TIM50 is a subunit of the translocase that imports proteins across the mitochondrial inner membrane. The target here was its FCP1 homology domain from Gibberella zeae, and the binder was a nanobody (VHH) of 112 residues.

Target sequence: TFERPYTLCLSLDDLLIHSEWTREHGWRIAKRPGVDYFIRYLSQYYELVLFTTTPYATGEPVMRKLDPFRLILWPLYREATKFEDGEIVKDLSYLNRDLSKVIIIDTKAKHVRNQPDNAIILDPWKGDKDDKNLVNLIPFLEYI

Starting nanobody: EVQLVESGGGLVQAGGSLRLSCVASGITVSKTFLAWYRQPPGNERDWVATIWRKIIGYADSVKGRFTVSRDNAKNTLYLQMNSLEPEDTATYYCWDLTNNIWGQGTLVTVSS

A model of the two together, with the target as the first chain:
């Protein structure tokens, strides 16, 4: 019997990449260590969804470079978020999926407050090139 | 300040049992994504088990032999290790994913 895979929603900023504005060089974007492997490996087990507060115009060019093979097939940008009580919310009910099989990884609990039990919250990545936390999460995600 | 302190390691013969403890401060273990990892001598850290909300996951190599639990009153995460094998020899670490904090580790040596 075919079962639908879990849906894994991923934020962008300070989860997969880190960006900084400098007057000298403009925007500088770094990829989190292991992000290419993370996306490729987990695409075999999950429906990958991008759910970010980044606007489409800014985020789409980044995603074309980060995910050139389109393994994250369902990209959701700021335009897909809700605004409630003065804050952006990534409302997982928008996905029309069985929420018992949806996980979202984010760095800001306030953005996932409508379904906090579906959220894995990571410390924001600020460019540490020795970071292994994304890769360290893979075995548990594979277990699910 | 978040701190994790592992204890309970030691020398044990194959087939034996040990219980490891990870005492936490600065977090509430019942509300935190916590995991056990181990680093065999000369190797990288390998995932052992994770507890997140009501889900407890185990690596295939330890499933059925190891059990993760929490004691909320003592703010402590446990790893009960039964039927130990020489291949389980490693330094065992607990990890708080959200704060990216590791303990100092506790050495487990399983002799044949």
């Amino acid at each position: 019997t075919f079962e639908r895979p879990y849906t894994l929603c991923l934020s962008l900023d300070d989860l997969l990449i880190h960006s900084e504005w400098t007057r000298e060089h403009g925007w500088r974007i770094a990829k989190r260590p292991g992000v290419d492997y993370f996306i490729r490996y987990l695409s075999q087990y999950y429906e990958l969804v991008l759910f970010t507060t980044t606007p489409y115009a800014t985020g789409e060019p980044v995603m074309r470079k980060l995910d050139p093979f389109r393994l994250i097939l369902w990209p959701l940008y700021r335009e897909a978020t809700k605004f409630e009580d003065g804050e952006i919310v990534k409302d997982l009910s928008y996905l029309n999926r069985d929420l018992s099989k949806v996980i979202i990884i984010d760095t800001k609990a306030k953005h996932v407050r409508n379904q906090p039990d579906n959220a894995i919250i990571l410390d924001p990545w600020k460019g540490d090139k020795d970071d292994k936390n994304l890769v360290n999460l893979i075995p548990f995600l594979e277990y699910i | 300040e978040v701190q994790l302190v592992e204890s309970g390691g030691g020398l044990v013969q194959a087939g034996g049992s040990l219980r490891l403890s990870c005492v936490a401060s600065g977090i509430t273990v019942s509300k935190t994504f916590l995991a056990w990892y181990r680093q065999p001598p000369g190797n990288e850290r390998d995932w052992v088990a994770t507890i997140w909300r009501k889900i407890i996951g185990y690596a295939d190599s330890v499933k059925g032999r190891f059990t993760v639990s929490r004691d909320n009153a003592k703010n402590t995460l446990y790893l009960q290790m039964n039927s130990l094998e020489p291949e389980d020899t490693a330094t065992y670490y607990c990890w708080d994913l959200t704060n990216n904090i590791w303990g100092q580790g506790t050495l487990v040596t399983v002799s044949s």

The site on the target included a strand running from Ala119 to Leu122, flanked by Asp117, Asn118 and Asp123, and a helical surface bearing Asn133, Asn136, Leu137, Pro139, Phe140 and Tyr143. Numbering is sequential along each chain and follows no antibody scheme. All structures and binding outcomes described here were computed by a predictive model, and none was measured. Each variant was made from, and compared with, the best design so far, called the reference.

The first variant changed the binder's phenylalanine 33 to leucine in CDR1 and leucine 97 to valine in CDR3. Phe33 had rested against target Ile120, Leu137 and Phe140, and Leu97 against target Leu122. The pair was predicted to destabilize the complex and was dropped. Leu33 no longer reached Leu137, while Val97 only grazed Leu122 and Leu137. Looser hydrophobic packing was the likely cause, although the share of each substitution was unknown.

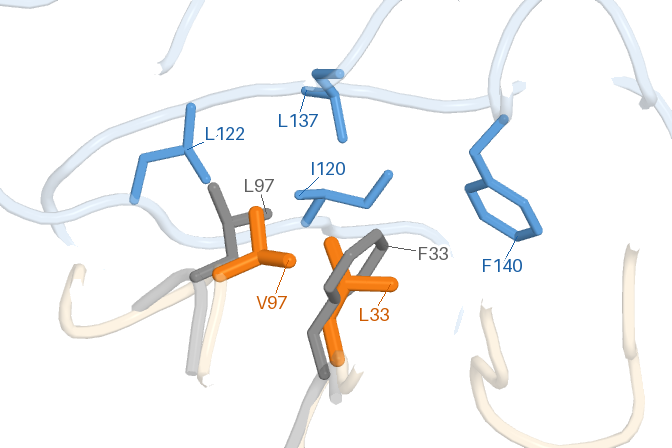
Phenylalanine 33 to leucine and leucine 97 to valine, with old side chains gray, new ones orange, and target Ile120, Leu122, Leu137 and Phe140 blue. These views use one predicted model apiece and draw its polar contacts as dashes; only those that persist from model to model count as bonds in the text.

In CDR2, tyrosine 58 to phenylalanine removed the hydroxyl from a residue that only brushed target Tyr143. Predicted stability was essentially unchanged, and the reference stayed. Phe58 made the same faint contact, suggesting that the hydroxyl contributed little.

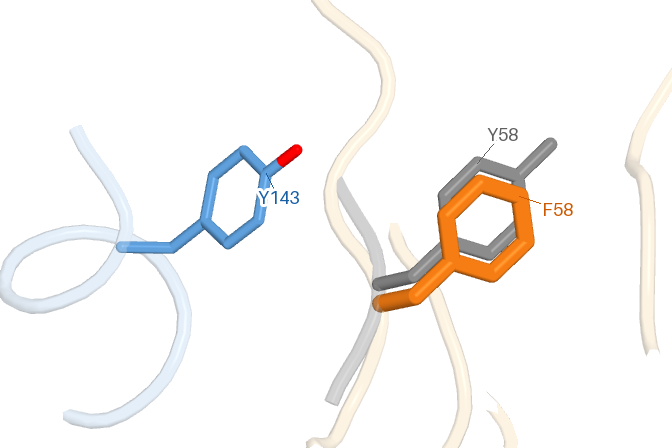
Tyrosine 58 to phenylalanine, near target Tyr143.

Tryptophan 95 to glutamine replaced a CDR3 ring that lay against Asn133 and Asn136 of the target helix. This substitution was predicted to destabilize the complex severely and was discarded. Gln95 scarcely reached Asn133. Elsewhere, binder Trp47 lost its packing with target Tyr143, and binder Asn100 shifted its packing from target Asn133 to Asp123. The broad indole probably seated the nanobody on the helix in a way that a smaller, flexible side chain could not.

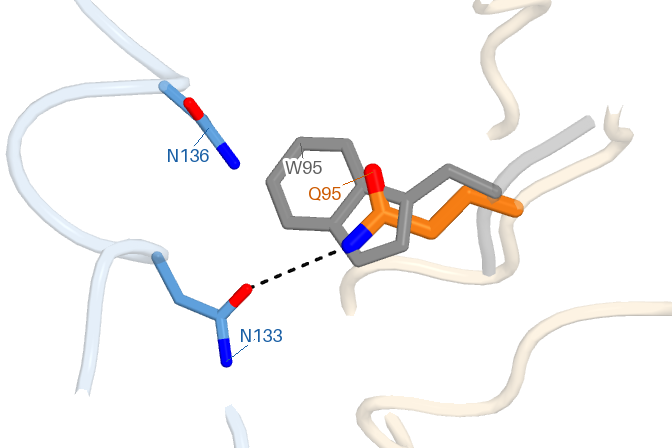
Tryptophan 95 to glutamine, beside target Asn133 and Asn136.

Another variant combined glycine 57 to tryptophan in CDR2 with tryptophan 95 to glycine. Gly57 had been marginally in contact with target Phe140 and Tyr143, while Trp95 covered the helix asparagines. A large destabilization was predicted, and the reference was retained. The nanobody could not be placed reliably, so there were no new contacts to interpret. Loss of the indole fitted the previous result, but the bulk added at position 57 may also have mattered.

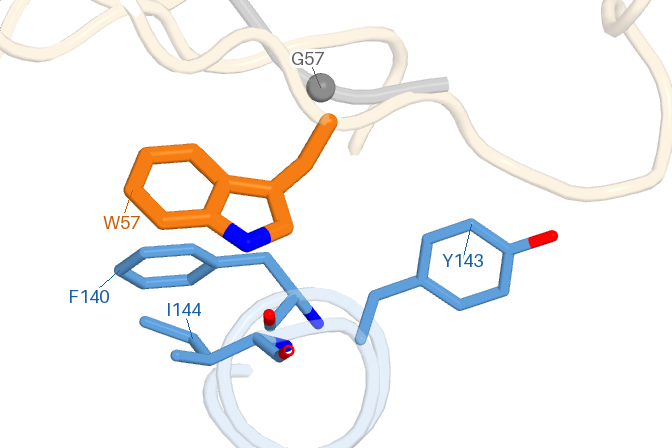
Glycine 57 to tryptophan, with target Phe140, Tyr143 and Ile144.

Phenylalanine 33 to tryptophan and leucine 97 to tryptophan enlarged the side chains facing the target's hydrophobic patch of Ile120, Leu122, Leu137 and Phe140. Together they were predicted to destabilize the complex strongly, and neither was kept. No trustworthy binding arrangement emerged. One or both rings may have been too large for the space between strand and helix.

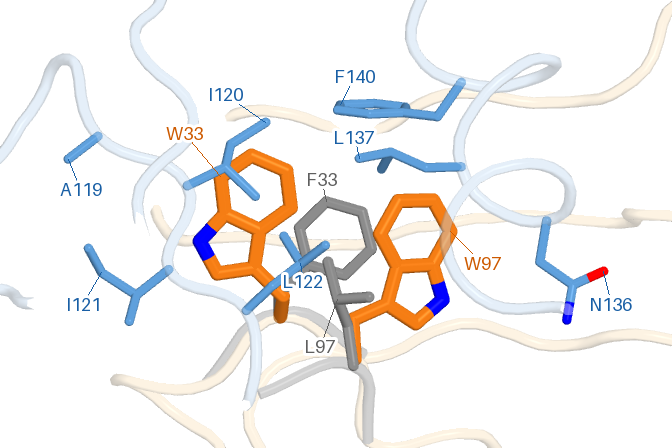
Phenylalanine 33 to tryptophan and leucine 97 to tryptophan, laid onto the earlier design's pose near target Ile120, Leu122, Leu137 and Phe140.

Next came threonine 98 to leucine and asparagine 100 to leucine, both in CDR3. Thr98 had hydrogen-bonded to the backbone of target Ile121 and, through its own main chain, to that of Asp123. Asn100 had hydrogen-bonded to target Asn133. The prediction was a sharply destabilized complex, and the variant was set aside. Its placement was uncertain, but leucine side chains cannot form hydrogen bonds, so lost polar contacts were a plausible cause.

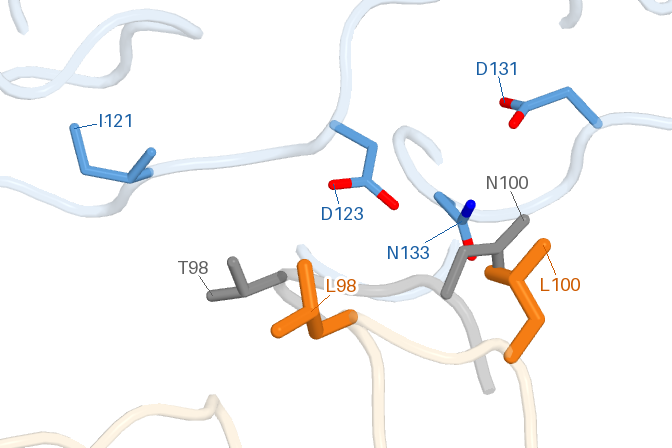
Threonine 98 to leucine and asparagine 100 to leucine, with target Ile121, Asp123, Asp131 and Asn133.

Isoleucine 55 to methionine, in CDR2, was paired with tryptophan 95 to tyrosine. Ile55 had leaned on target Phe140, and Trp95 on target Asn133 and Asn136. The pair was predicted to destabilize the complex greatly and was not carried forward. The model gave no dependable structure. Perhaps even another aromatic residue could not stand in for Trp95, though the methionine could not be excluded as the cause.

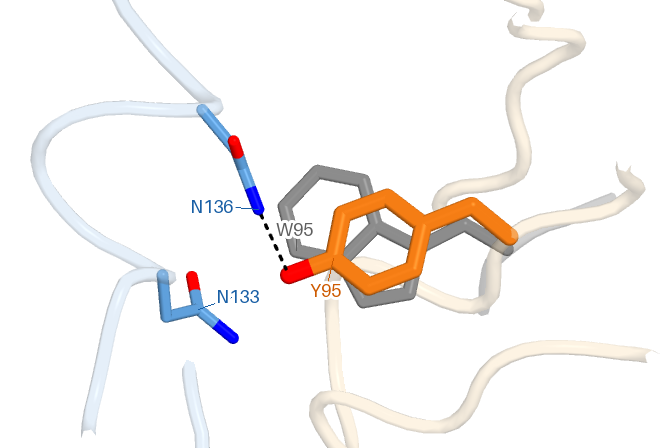
Tryptophan 95 to tyrosine, beside target Asn133 and Asn136.

Within CDR2, arginine 53 to histidine accompanied isoleucine 55 to valine. Arg53 had formed a salt bridge with target Asp117 and a hydrogen bond to the backbone of Pro116, while Ile55 met target Phe140. Severe destabilization was predicted, leaving the starting design as the reference. The binding geometry was unresolved. Histidine, shorter and mostly uncharged, would be a poor partner for Asp117, and valine might have fallen short of Phe140.

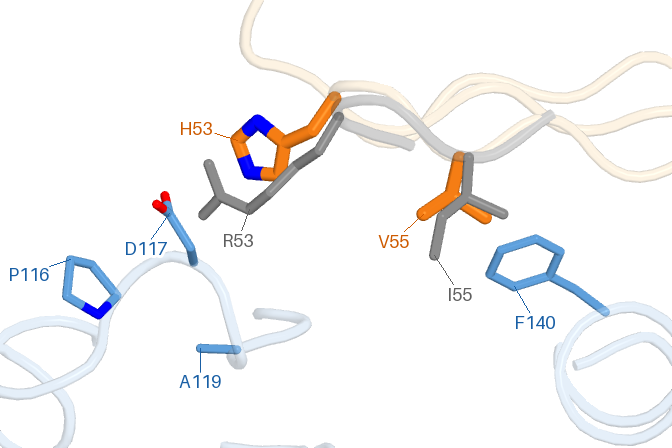
Arginine 53 to histidine and isoleucine 55 to valine, laid onto the earlier design's pose near target Pro116, Asp117, Ala119 and Phe140.

The following variant changed isoleucine 56 to methionine in CDR2 and asparagine 99 to histidine in CDR3. The backbone of Ile56 had hydrogen-bonded to target Tyr143, and Asn99 had lightly touched target Asp123. This combination was predicted to stabilize the complex and became the reference. The new residues made much the same contacts as the old, so they offered no direct explanation. However, binder Leu97 gained a backbone hydrogen bond to target Asn133, and binder Thr98 now met target Leu122, suggesting that CDR3 had settled more closely.

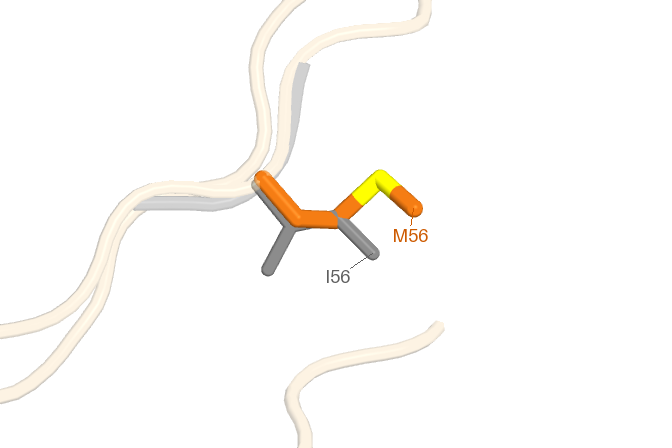
Isoleucine 56 to methionine, with no target residue close enough to be drawn.

On that background, methionine 56 to tryptophan was tried with leucine 97 to isoleucine. Met56 had held the backbone bond to target Tyr143, and Leu97 had contacted target Leu122, Asn133 and Leu137. The complex was predicted to be about as stable as before, so the reference stood. Trp56 kept the bond, as a main-chain interaction allows, while Ile97 lost Asn133. Binder Ile55 gained packing with target Tyr143 and Ile144, which may have offset the contacts lost along CDR3.

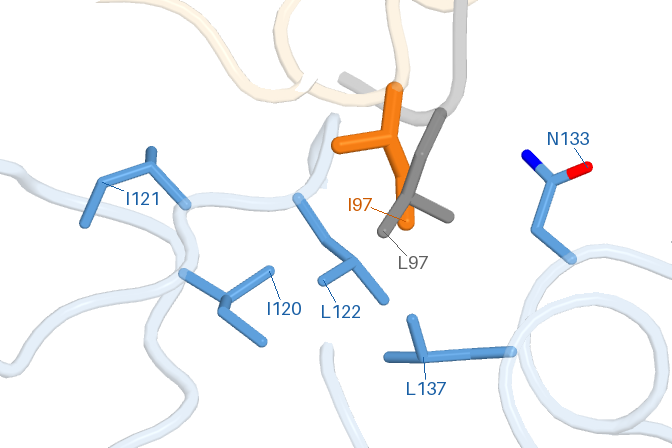
Leucine 97 to isoleucine, among target Ile120, Ile121, Leu122, Asn133 and Leu137.

Threonine 98 to tyrosine altered a residue that lay against target Ile121 and Leu122 and bonded to the backbones of Ile121 and Asp123. It was predicted to destabilize the complex heavily and was rejected. Tyr98 lay along Ile121, Leu122 and Asp123 without those hydrogen bonds, and binder Leu97 came away from target Leu137. In this loop, the ring apparently could not fit without disrupting the pairing with the target backbone.

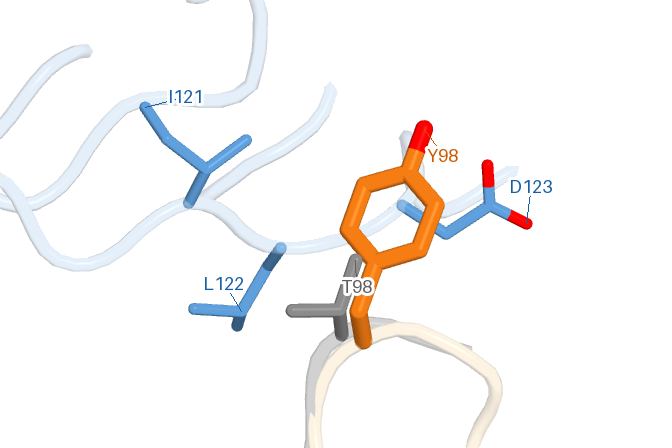
Threonine 98 to tyrosine, along target Ile121, Leu122 and Asp123.

Tyrosine 58 to serine removed the ring that skimmed target Tyr143. The predicted effect was neutral, and the reference was unchanged. Ser58 remained at the fringe of Tyr143, and binder Ile55 picked up target Ile144. As with phenylalanine, the side chain at this position seemed to matter little.

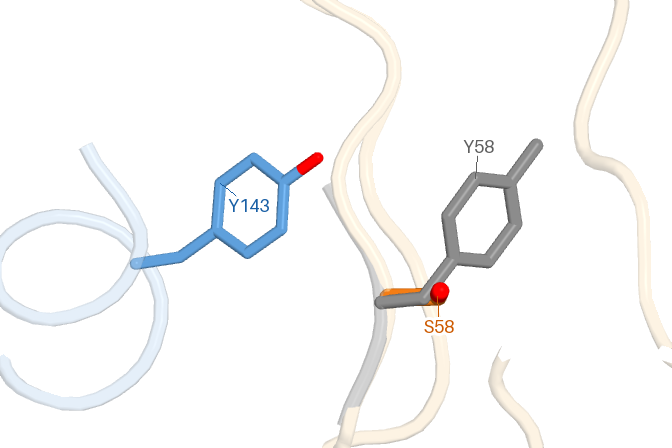
Tyrosine 58 to serine, near target Tyr143.

Leucine 97 to glycine deleted the side chain that contacted target Leu122, Asn133 and Leu137. The substitution was predicted to stabilize the complex and was carried into a new reference. Gly97 kept the backbone hydrogen bond to Asn133, and binder Trp95 now reached Leu137, although binder Thr98 lost Leu122. Glycine permits backbone shapes that other residues resist, and this freedom may have improved the fit of the loop enough to outweigh the lost packing.

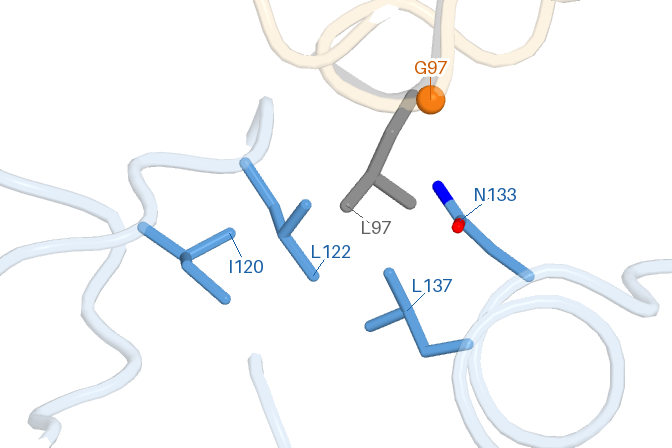
Leucine 97 to glycine, with target Ile120, Leu122, Asn133 and Leu137.

Tyrosine 58 to serine and threonine 98 to tyrosine were then made together. Tyr58 had still only brushed target Tyr143, and Thr98 had bonded to the backbones of target Ile121 and Asp123. Stabilization was predicted, and both entered the reference. Ser58 stayed peripheral, while Tyr98 hydrogen-bonded to the backbone of target Ala119, covered Ile120 and Ile121, and preserved the main-chain bond to Asp123. Tyrosine had fared very poorly beside Leu97, so Gly97 probably supplied the room or flexibility it needed. Neither substitution was tested alone on this background, however, and a role for Ser58 remained possible.

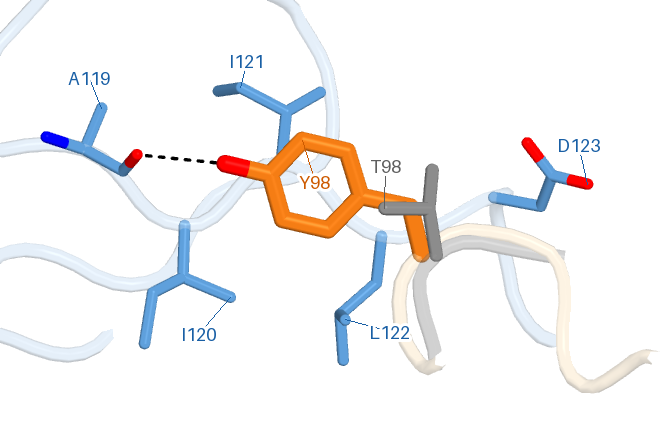
Threonine 98 to tyrosine, along target Ala119 to Asp123.

Phenylalanine 33 to tyrosine was combined with tyrosine 98 to lysine. Phe33 had sat on target Ile120, Leu137 and Phe140, and Tyr98 along the target strand. No appreciable change in stability was predicted, and neither substitution was adopted. Tyr33 retained the same partners. Lys98 gave up target Ala119 and Ile120 but met Leu122 and formed a salt bridge with Asp123, keeping the main-chain bond, while binder His99 lost its packing on Asp123. The new charge pair may have compensated for the missing ring.

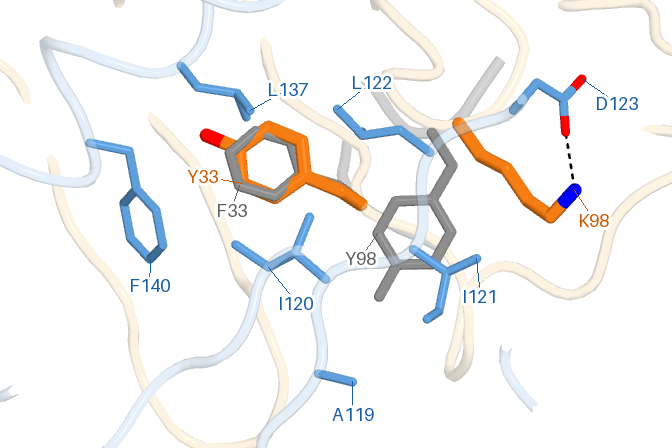
Tyrosine 98 to lysine and phenylalanine 33 to tyrosine, with target Ala119 to Asp123, Leu137 and Phe140.

The best design therefore carried isoleucine 56 to methionine, tyrosine 58 to serine, leucine 97 to glycine, threonine 98 to tyrosine and asparagine 99 to histidine. Together these were predicted to stabilize the complex greatly relative to the start, and the interface was modelled with confidence.

Final nanobody: EVQLVESGGGLVQAGGSLRLSCVASGITVSKTFLAWYRQPPGNERDWVATIWRKIMGSADSVKGRFTVSRDNAKNTLYLQMNSLEPEDTATYYCWDGYHNIWGQGTLVTVSS

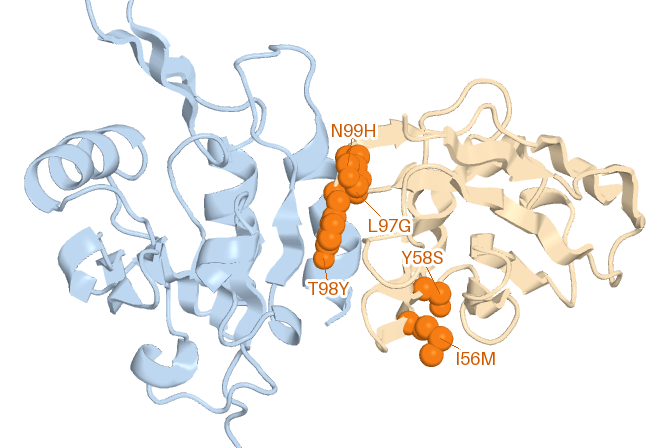
The whole final complex, with the target pale blue, the binder pale orange and the side chains that differ from the start as orange spheres.

Overall, the predictions favored a binder that covered the target's hydrophobic surface around Ile120 and Phe140 with aromatic side chains at positions 33, 47 and 52, supported by Ile55, and that laid Trp95 against the helix. In CDR3 they favored glycine at 97 and a residue at 98 that preserved the backbone bond to target Asp123: tyrosine once Gly97 was present, or lysine when tested with Tyr33. The best design also kept binder Arg53 by target Asp117 and binder Asn100 by target Asn133, and had gained Met56 and His99 as a pair. Positions 56 and 58 tolerated varied side chains. The predictions argued against replacing Trp95 or placing Tyr98 beside Leu97. They also disfavored the paired changes that put leucine and valine, or two tryptophans, at 33 and 97, leucines at 98 and 100, or histidine and valine at 53 and 55.